Mutations of a two-helix minibinder against GrpE

The binder covered a largely helical surface of GrpE, the nucleotide exchange factor of the chaperone DnaK, here from Gammaproteobacteria. This surface mixed aliphatic, aromatic and methionine side chains with polar and charged ones. All structures and binding outcomes came from computed models of the complex, and none was measured.

Target sequence: MADEQQQTLDPQAPEQTDAPEAAKDLTARVQELEEQLAAAQDQSLRLVADLQNVRRRAEQDVEKAHKFALEKFAGDLLAVVDTLERGLQMSNPDDEAIRPMREGMELTLKMFDDTLRRYQVEAINPEGEPFNPEQHQAMVMEESATAEPGSVLKVFQKGYLISGRLLRPAMVVVSKAPSETPPSIDEQA

Starting binder, 66 residues: SRRELNRRALRILRNAIKLFEELAEEFEAIGSPTSLEYAKEFRLDVAAARKILKALERLFAAMDKL

Predicted complex (target, then binder):
Amino acid sequence: MADEQQQTLDPQAPEQTDAPEAAKDLTARVQELEEQLAAAQDQSLRLVADLQNVRRRAEQDVEKAHKFALEKFAGDLLAVVDTLERGLQMSNPDDEAIRPMREGMELTLKMFDDTLRRYQVEAINPEGEPFNPEQHQAMVMEESATAEPGSVLKVFQKGYLISGRLLRPAMVVVSKAPSETPPSIDEQA
Amino acid sequence: SRRELNRRALRILRNAIKLFEELAEEFEAIGSPTSLEYAKEFRLDVAAARKILKALERLFAAMDKL
């Protein structure tokens, strides 16, 4: 029948005629907004976690690249050390004419030692020790009447560890028992 | 020969220095605190290696005159 709006008609904007209905509409809207806010907050937390994971992965990759670069550099330096050590081995230490040159080689090797210590590089120089296949590579076996069979007679090229891990093996000459050539009794005494 | 081994040693060292200079630049471009620290280490290694290179060049030149 007649609308209650007509009895309360006013030039002002009318009040809500269904206040319980309008209150339900506002309550539903508030719930929607609260759910949207919670979802946005959850997505924001997930994005922050994802960014932290990406950053952690990037830092790990930088660390791995740094480690690889240092190992490669140490390996390249060892090739130069080998050249200097070979030169000292082949020169006569009693020759006064080349003494300043030998001293220069020794000084240069000392400079390398300072650099290698920064990488925790340790030499493997096993002359007179038992052959160790974990750290040594036999280049040749030689008969020796005086050395224990299976021992290292010479180190042709030093090996190296870096931080306890094998960077390269020592290249060695390993003793073996003489073949059935009879030894002199005087030598065995 | 010894002269050939000496030349190879110098070439290896020069190439390693160049590589480390390039790595230092790359790590500086990344710009993180860790990357910048690593770049400083590479530049210290380059400085040490350049001193060694200079010593070797003088030594090997003297050896070639014998």
């Amino acid at each position: 029948m007649a609308d209650e709006q007509q009895q309360t008609l006013d030039p002002q904007a009318p009040e809500q005629t269904d206040a319980p209905e309008a209150a339900k509409d506002l309550t539903a809207r508030v719930q929607e907004l609260e759910e949207q806010l919670a979802a946005a907050q959850d997505q924001s937390l997930r994005l922050v976690a994802d960014l932290q994971n990406v950053r952690r992965r990037a830092e790990q990759d930088v660390e791995k690249a740094h480690k690889f670069a240092l190992e490669k550099f140490a390996g390249d330096l060892l090739a130069v050390v080998d050249t200097l050590e070979r030169g000292l081995q082949m020169s006569n230490p009693d020759d006064e004419a080349i003494r300043p040159m030998r001293e220069g080689m020794e000084l240069t090797l000392k400079m390398f030692d300072d650099t290698l210590r920064r990488y925790q590089v340790e030499a493997i120089n096993p002359e007179g020790e038992p052959f160790n296949p974990e750290q040594h590579q036999a280049m040749v076996m030689e008969e020796s009447a005086t050395a224990e069979p299976g021992s290292v007679l010479k180190v042709f090229q030093k090996g190296y560890l870096i931080s306890g891990r094998l960077l390269r093996p020592a290249m060695v000459v390993v003793s073996k028992a003489p073949s059935e050539t009879p030894p002199s009794i005087d030598e065995q005494a | 020969s010894r002269r050939e081994l000496n030349r190879r040693a110098l070439r290896i060292l020069r190439n390693a220095i160049k590589l480390f200079e390039e790595l230092a630049e790359e790590f500086e471009a990344i710009g993180s605190p860790t990357s910048l620290e690593y770049a400083k280490e590479f530049r210290l290694d380059v400085a040490a290696a350049r001193k060694i290179l200079k010593a070797l060049e003088r030594l090997f030149a003297a050896m070639d005159k014998l």

Each mutant was made from the running best and compared with it. The starting design, which could not be placed reliably on GrpE, was the first running best.

Mutant 1. A55I enlarged an alanine in binder helix 2, whose contacts were unknown in the starting design. Predicted binding was about the same, and the mutation was dropped. The binder still had no well-defined position, so no contacts could be assigned to the isoleucine.

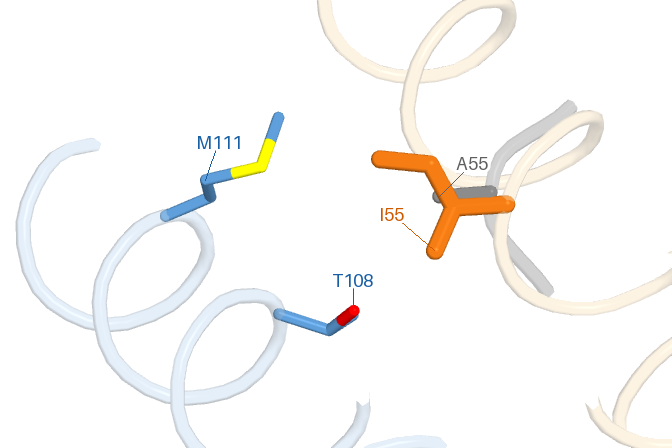
A55I is shown with target T108 and M111, with the old side chain in gray, the new one in orange and target residues in blue. Here and below, any dashes link polar atoms that lie close in one sampled model; the discussion ignores those that don't recur across predictions.

Mutant 2. L19E put an acid in place of a helix 1 leucine, again of unknown contacts. The mutant was predicted to bind more tightly and became the running best. The binder now took a defined position, in which E19 formed a salt bridge with target K72. This pairing, which leucine cannot make, probably outweighed any repulsion from the nearby target D76.

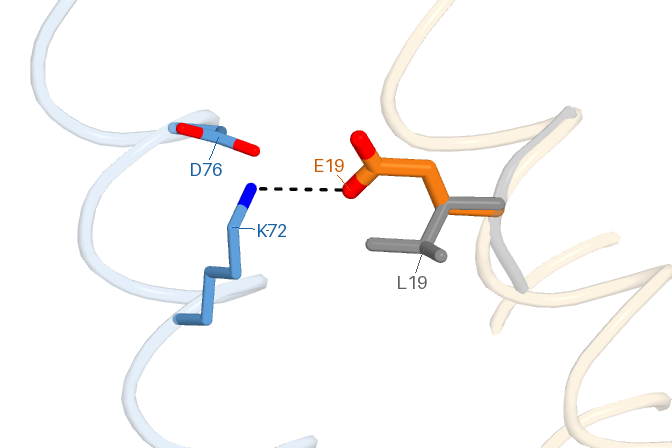
L19E is shown with target K72 and D76.

Mutant 3. A16V added bulk to a helix 1 alanine that lay against target F73 and D76. The mutant was predicted to bind more weakly, so alanine stayed. The valine met target F73 and L77, and binder I30 reached target V62. However, binder F20 left target A69 and L70, and binder E41 lost its hydrogen bond to target H66. The branched side chain may have shifted a closely seated helix.

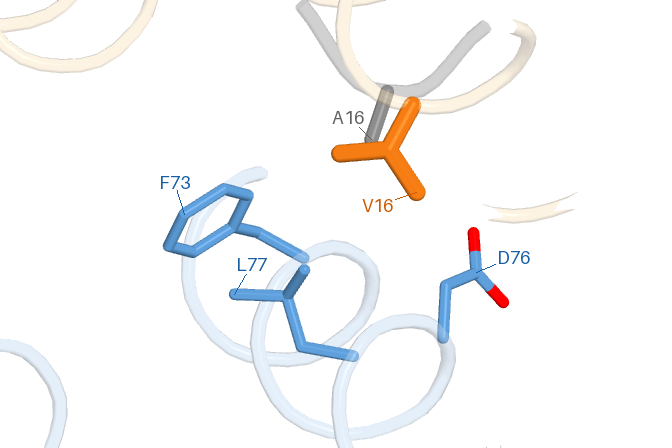
A16V is shown with target F73, D76 and L77.

Mutant 4. F20W and D45F were made together. F20, in helix 1, had rested on target A69, L70 and F73, while D45, in helix 2, had touched target F73 and Y119 and hydrogen-bonded to the latter. Weaker binding was predicted, and neither was kept. Both new rings contacted target F73 and L77, and F45 also met T115 and Y119, with a backbone hydrogen bond to Y119. Binder E41 gained contact with target Y119, while binder I12 parted from target D76. The two large rings may have crowded the same patch, but their effects were not separated.

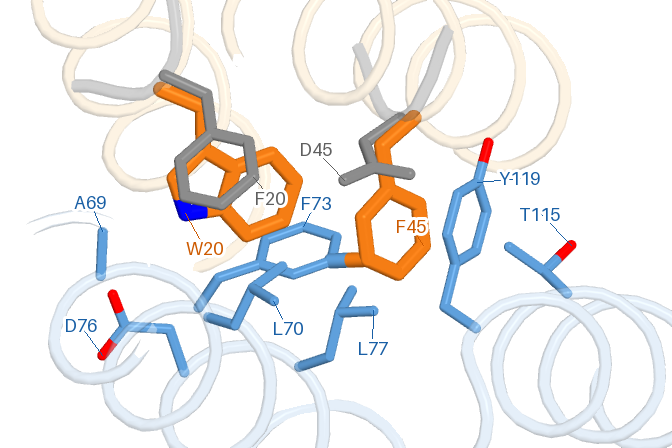
F20W and D45F are shown with target A69, L70, F73, L77, T115 and Y119.

Mutant 5. E41N replaced the helix 2 glutamate that hydrogen-bonded to target H66. The mutant was predicted to bind more weakly and was set aside. Its position on GrpE became uncertain. The shorter, neutral asparagine plausibly lacked the reach or charge to hold the histidine.

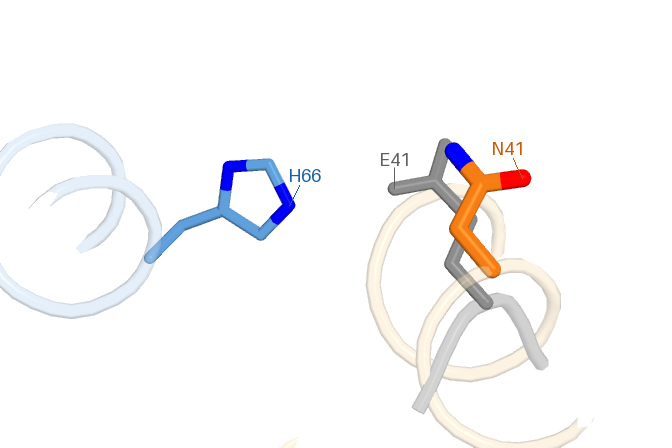
E41N is shown with target H66.

Mutant 6. A55S and L56K changed neighbors in helix 2. A55 had touched target M111, and L56 had nestled among target L84, T108 and F112. The pair was predicted to bind far more weakly and was discarded. No reliable complex emerged. The cost of burying a lysine in a mostly nonpolar patch was a likely cause, although the serine may have contributed.

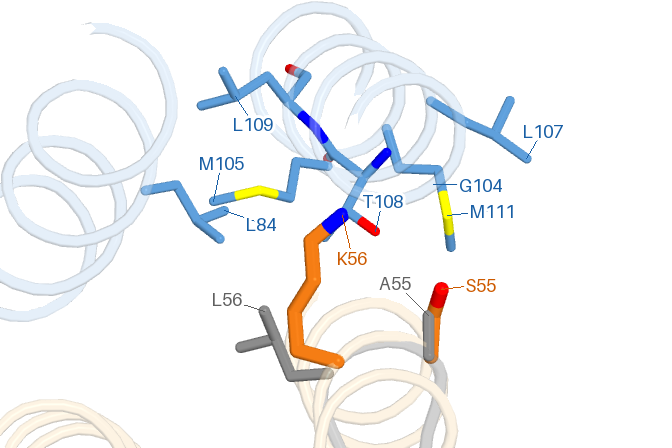
A55S and L56K are overlaid on the earlier design's pose, with target residues including L84, M105, T108 and M111.

Mutant 7. F27R replaced a helix 1 ring that covered target V62, A65 and H66. Predicted binding was essentially unchanged, and the running best kept phenylalanine. The arginine only grazed V62 and A65. The contacts did not explain why the lost packing cost so little.

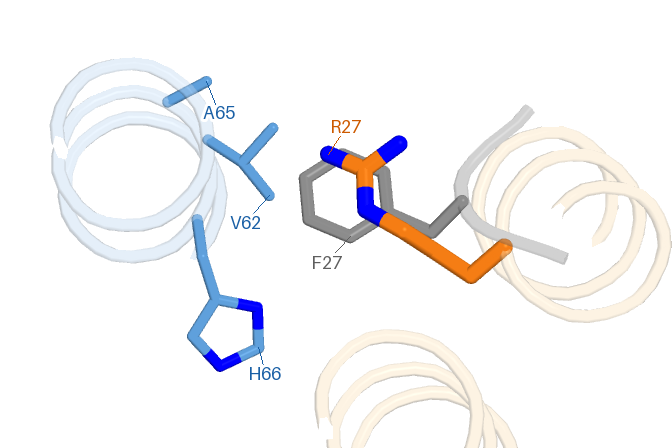
F27R is shown with target V62, A65 and H66.

Mutant 8. L13Q and L56H exchanged two leucines for polar residues. L13, in helix 1, had lightly brushed target L77 and V80, whereas L56 had packed against target L84, T108 and F112. Far weaker binding was predicted, and both leucines stayed. The mutant could not be placed with confidence. Together with mutant 6, this suggested that position 56 needed a nonpolar side chain, though it was never changed alone.

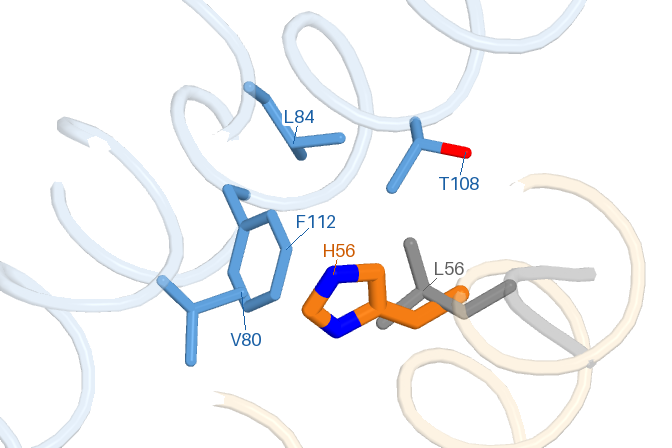
L56H is shown with target V80, L84, T108 and F112.

Mutant 9. I52G and M63L both lay in helix 2, where I52 had contacted target M111, F112 and T115, and M63 had contacted target M101. The mutant was predicted to bind more weakly and was not retained. G52 scarcely reached M111, L63 found no consistent partner, and binder A55 also lost M111. Glycine probably left a gap and loosened the helix, but a cost from M63L could not be excluded.

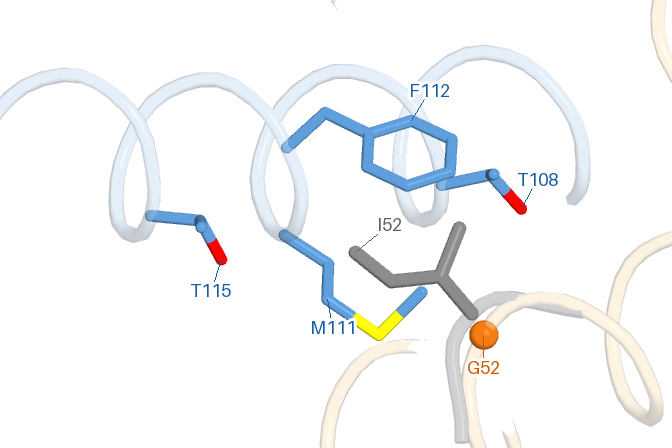
I52G is shown with target T108, M111, F112 and T115.

Mutant 10. E19Y and E41D altered the glutamates paired with target K72 and H66, respectively. The models predicted weaker binding, and both glutamates were kept. Y19 lay against K72 without a salt bridge, D41 made no lasting contact, and binder A55 left target M111. Either mutation could have been responsible. Because aspartate kept the charge yet lost the hydrogen bond, length appeared to matter at position 41.

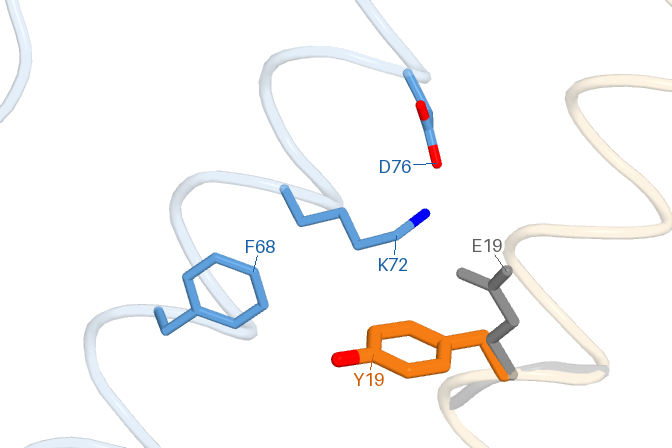
E19Y is shown with target F68, K72 and D76.

Mutant 11. L5E and L44E turned two leucines into glutamates. L5, in helix 1, had only skimmed target T83, and L44, in helix 2, had no regular partner on the target. The mutant was predicted to bind far more tightly, and both mutations joined L19E in the running best. E5 formed a salt bridge with target R86, E44 remained without a partner, and binder A62 gained contact with target M101. The salt bridge was the most direct explanation, although removing a presumably exposed leucine at position 44 may also have helped.

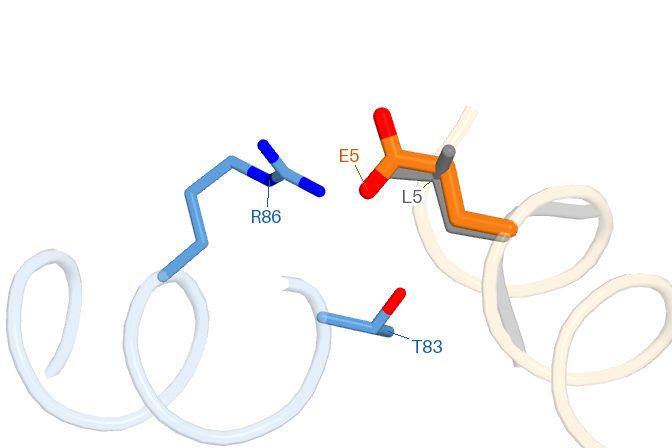
L5E is shown with target T83 and R86.

Mutant 12. A49V and M63V placed two valines in helix 2. A49 had made marginal contact with target F73, and M63 by now lay against target M101 and M105. The mutant was predicted to bind about as tightly as the running best, which stayed as it was. V49 packed against target F73 and L77, while V63 kept only M101. Binder L13 and D45 gained packing, whereas binder A16 and A62 lost some. These gains and losses may have cancelled.

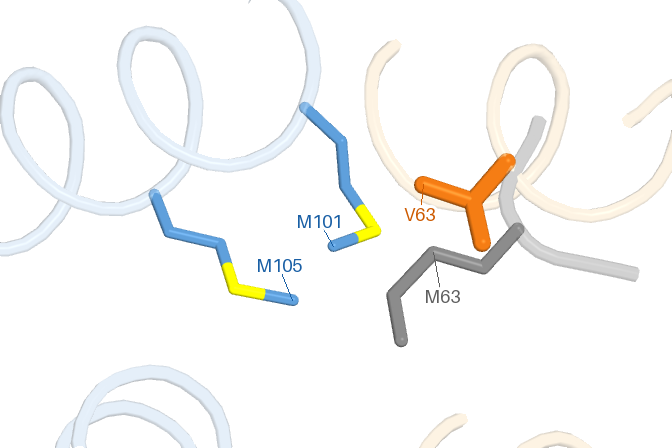
M63V is shown with target M101 and M105.

Mutant 13. E5M and E41K replaced the salt-bridge partner of target R86 and the hydrogen-bond partner of target H66. The mutant was predicted to bind far more weakly and was dropped. It had no dependable position on the target. Methionine cannot form a salt bridge, and lysine reversed the charge facing H66, so the binder had probably lost polar anchors at two distant sites. The share of each mutation was unknown.

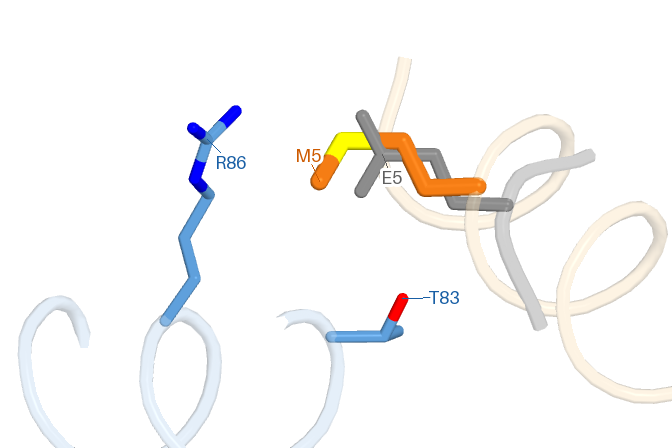
E5M is shown with target T83 and R86.

Mutant 14. Y38R and K51V were both in helix 2. Y38 had leaned on target V62 and H66, and K51 had just reached target M111. Predicted binding was far weaker, and neither was carried forward. R38 kept contact with H66 and formed a salt bridge with target E63, while V51 still only grazed M111. Binder S35 gained target V62, and binder A62 lost target M101. These contacts did not account for so large a drop. Loss of the aromatic ring and the low helix propensity of valine were both possible causes.

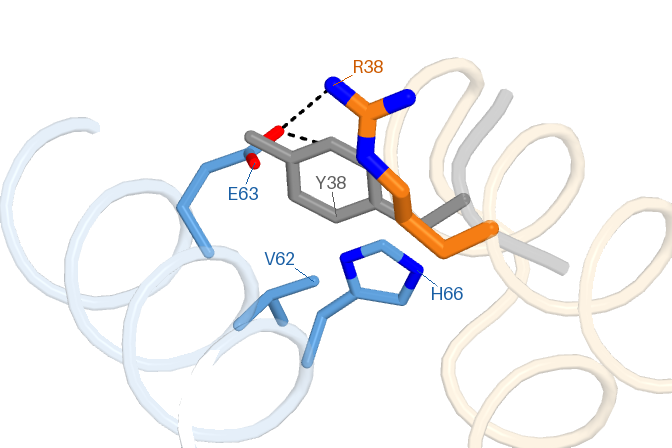
Y38R is shown with target V62, E63 and H66.

Mutant 15. D45G removed a helix 2 side chain that, in the running best, rested against target Y119. The mutant was predicted to bind more tightly and became the running best. G45 made a backbone hydrogen bond to Y119. Binder E41 gained one as well and packed against target L70, which binder F20 gave up, and binder L23 reached target A69. Glycine usually destabilizes a helix, but here it may have let the binder settle closer. F45 in mutant 4 had also made a backbone bond to Y119, so small size seemed a likelier reason than that bond alone.

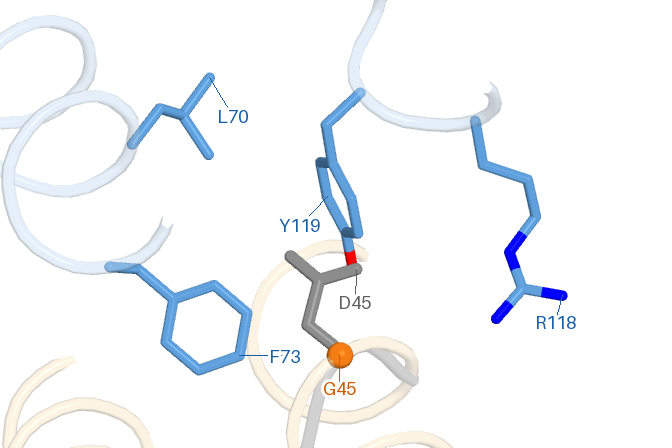
D45G is shown with target L70, F73, R118 and Y119.

The best design overall was mutant 15, which carried L5E, L19E, L44E and D45G. It was predicted to bind far more tightly than the starting design, and its interface was modelled with confidence.

Final binder: SRREENRRALRILRNAIKEFEELAEEFEAIGSPTSLEYAKEFREGVAAARKILKALERLFAAMDKL

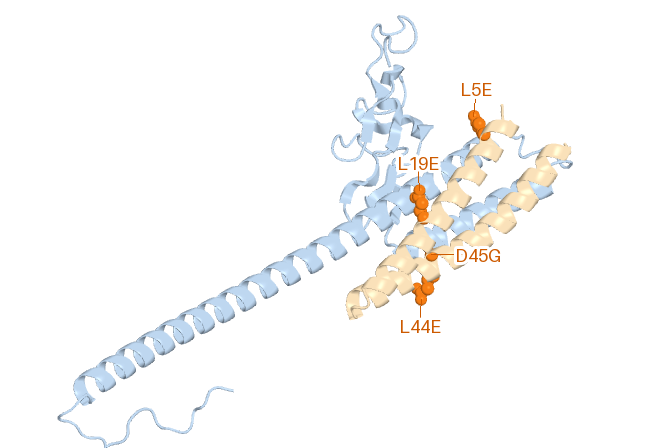
The final complex is shown with GrpE in pale blue, the binder in pale orange and the side chains that differ from the start as orange spheres.

Against this surface, the predictions favored a nonpolar core bordered by well-placed glutamates. Binder A16, F20 and A49 gathered around target F73, and binder Y38 and F42 lay against target H66. Further along helix 2, I52, A55 and L56 covered target L84, T108, M111 and F112, while binder L59 and M63 met target M101 and M105. At the border, binder E5, E19 and E41 paired with target R86, K72 and H66, respectively. Single mutations supported glutamate at positions 19 and 41, whereas E5 was introduced only together with E44.

The predictions also favored small residues at binder positions 16 and 45, alanine and glycine respectively. Paired mutations suggested, less firmly, keeping large aliphatic side chains at 52 and 56, phenylalanine at 20 and tyrosine at 38. The changes to avoid were added bulk at 16 or 45, polar residues at 56, and shortening or reversing the charge of E41. Position 27 tolerated arginine, and positions 49 and 63 jointly tolerated valine, without predicted gain.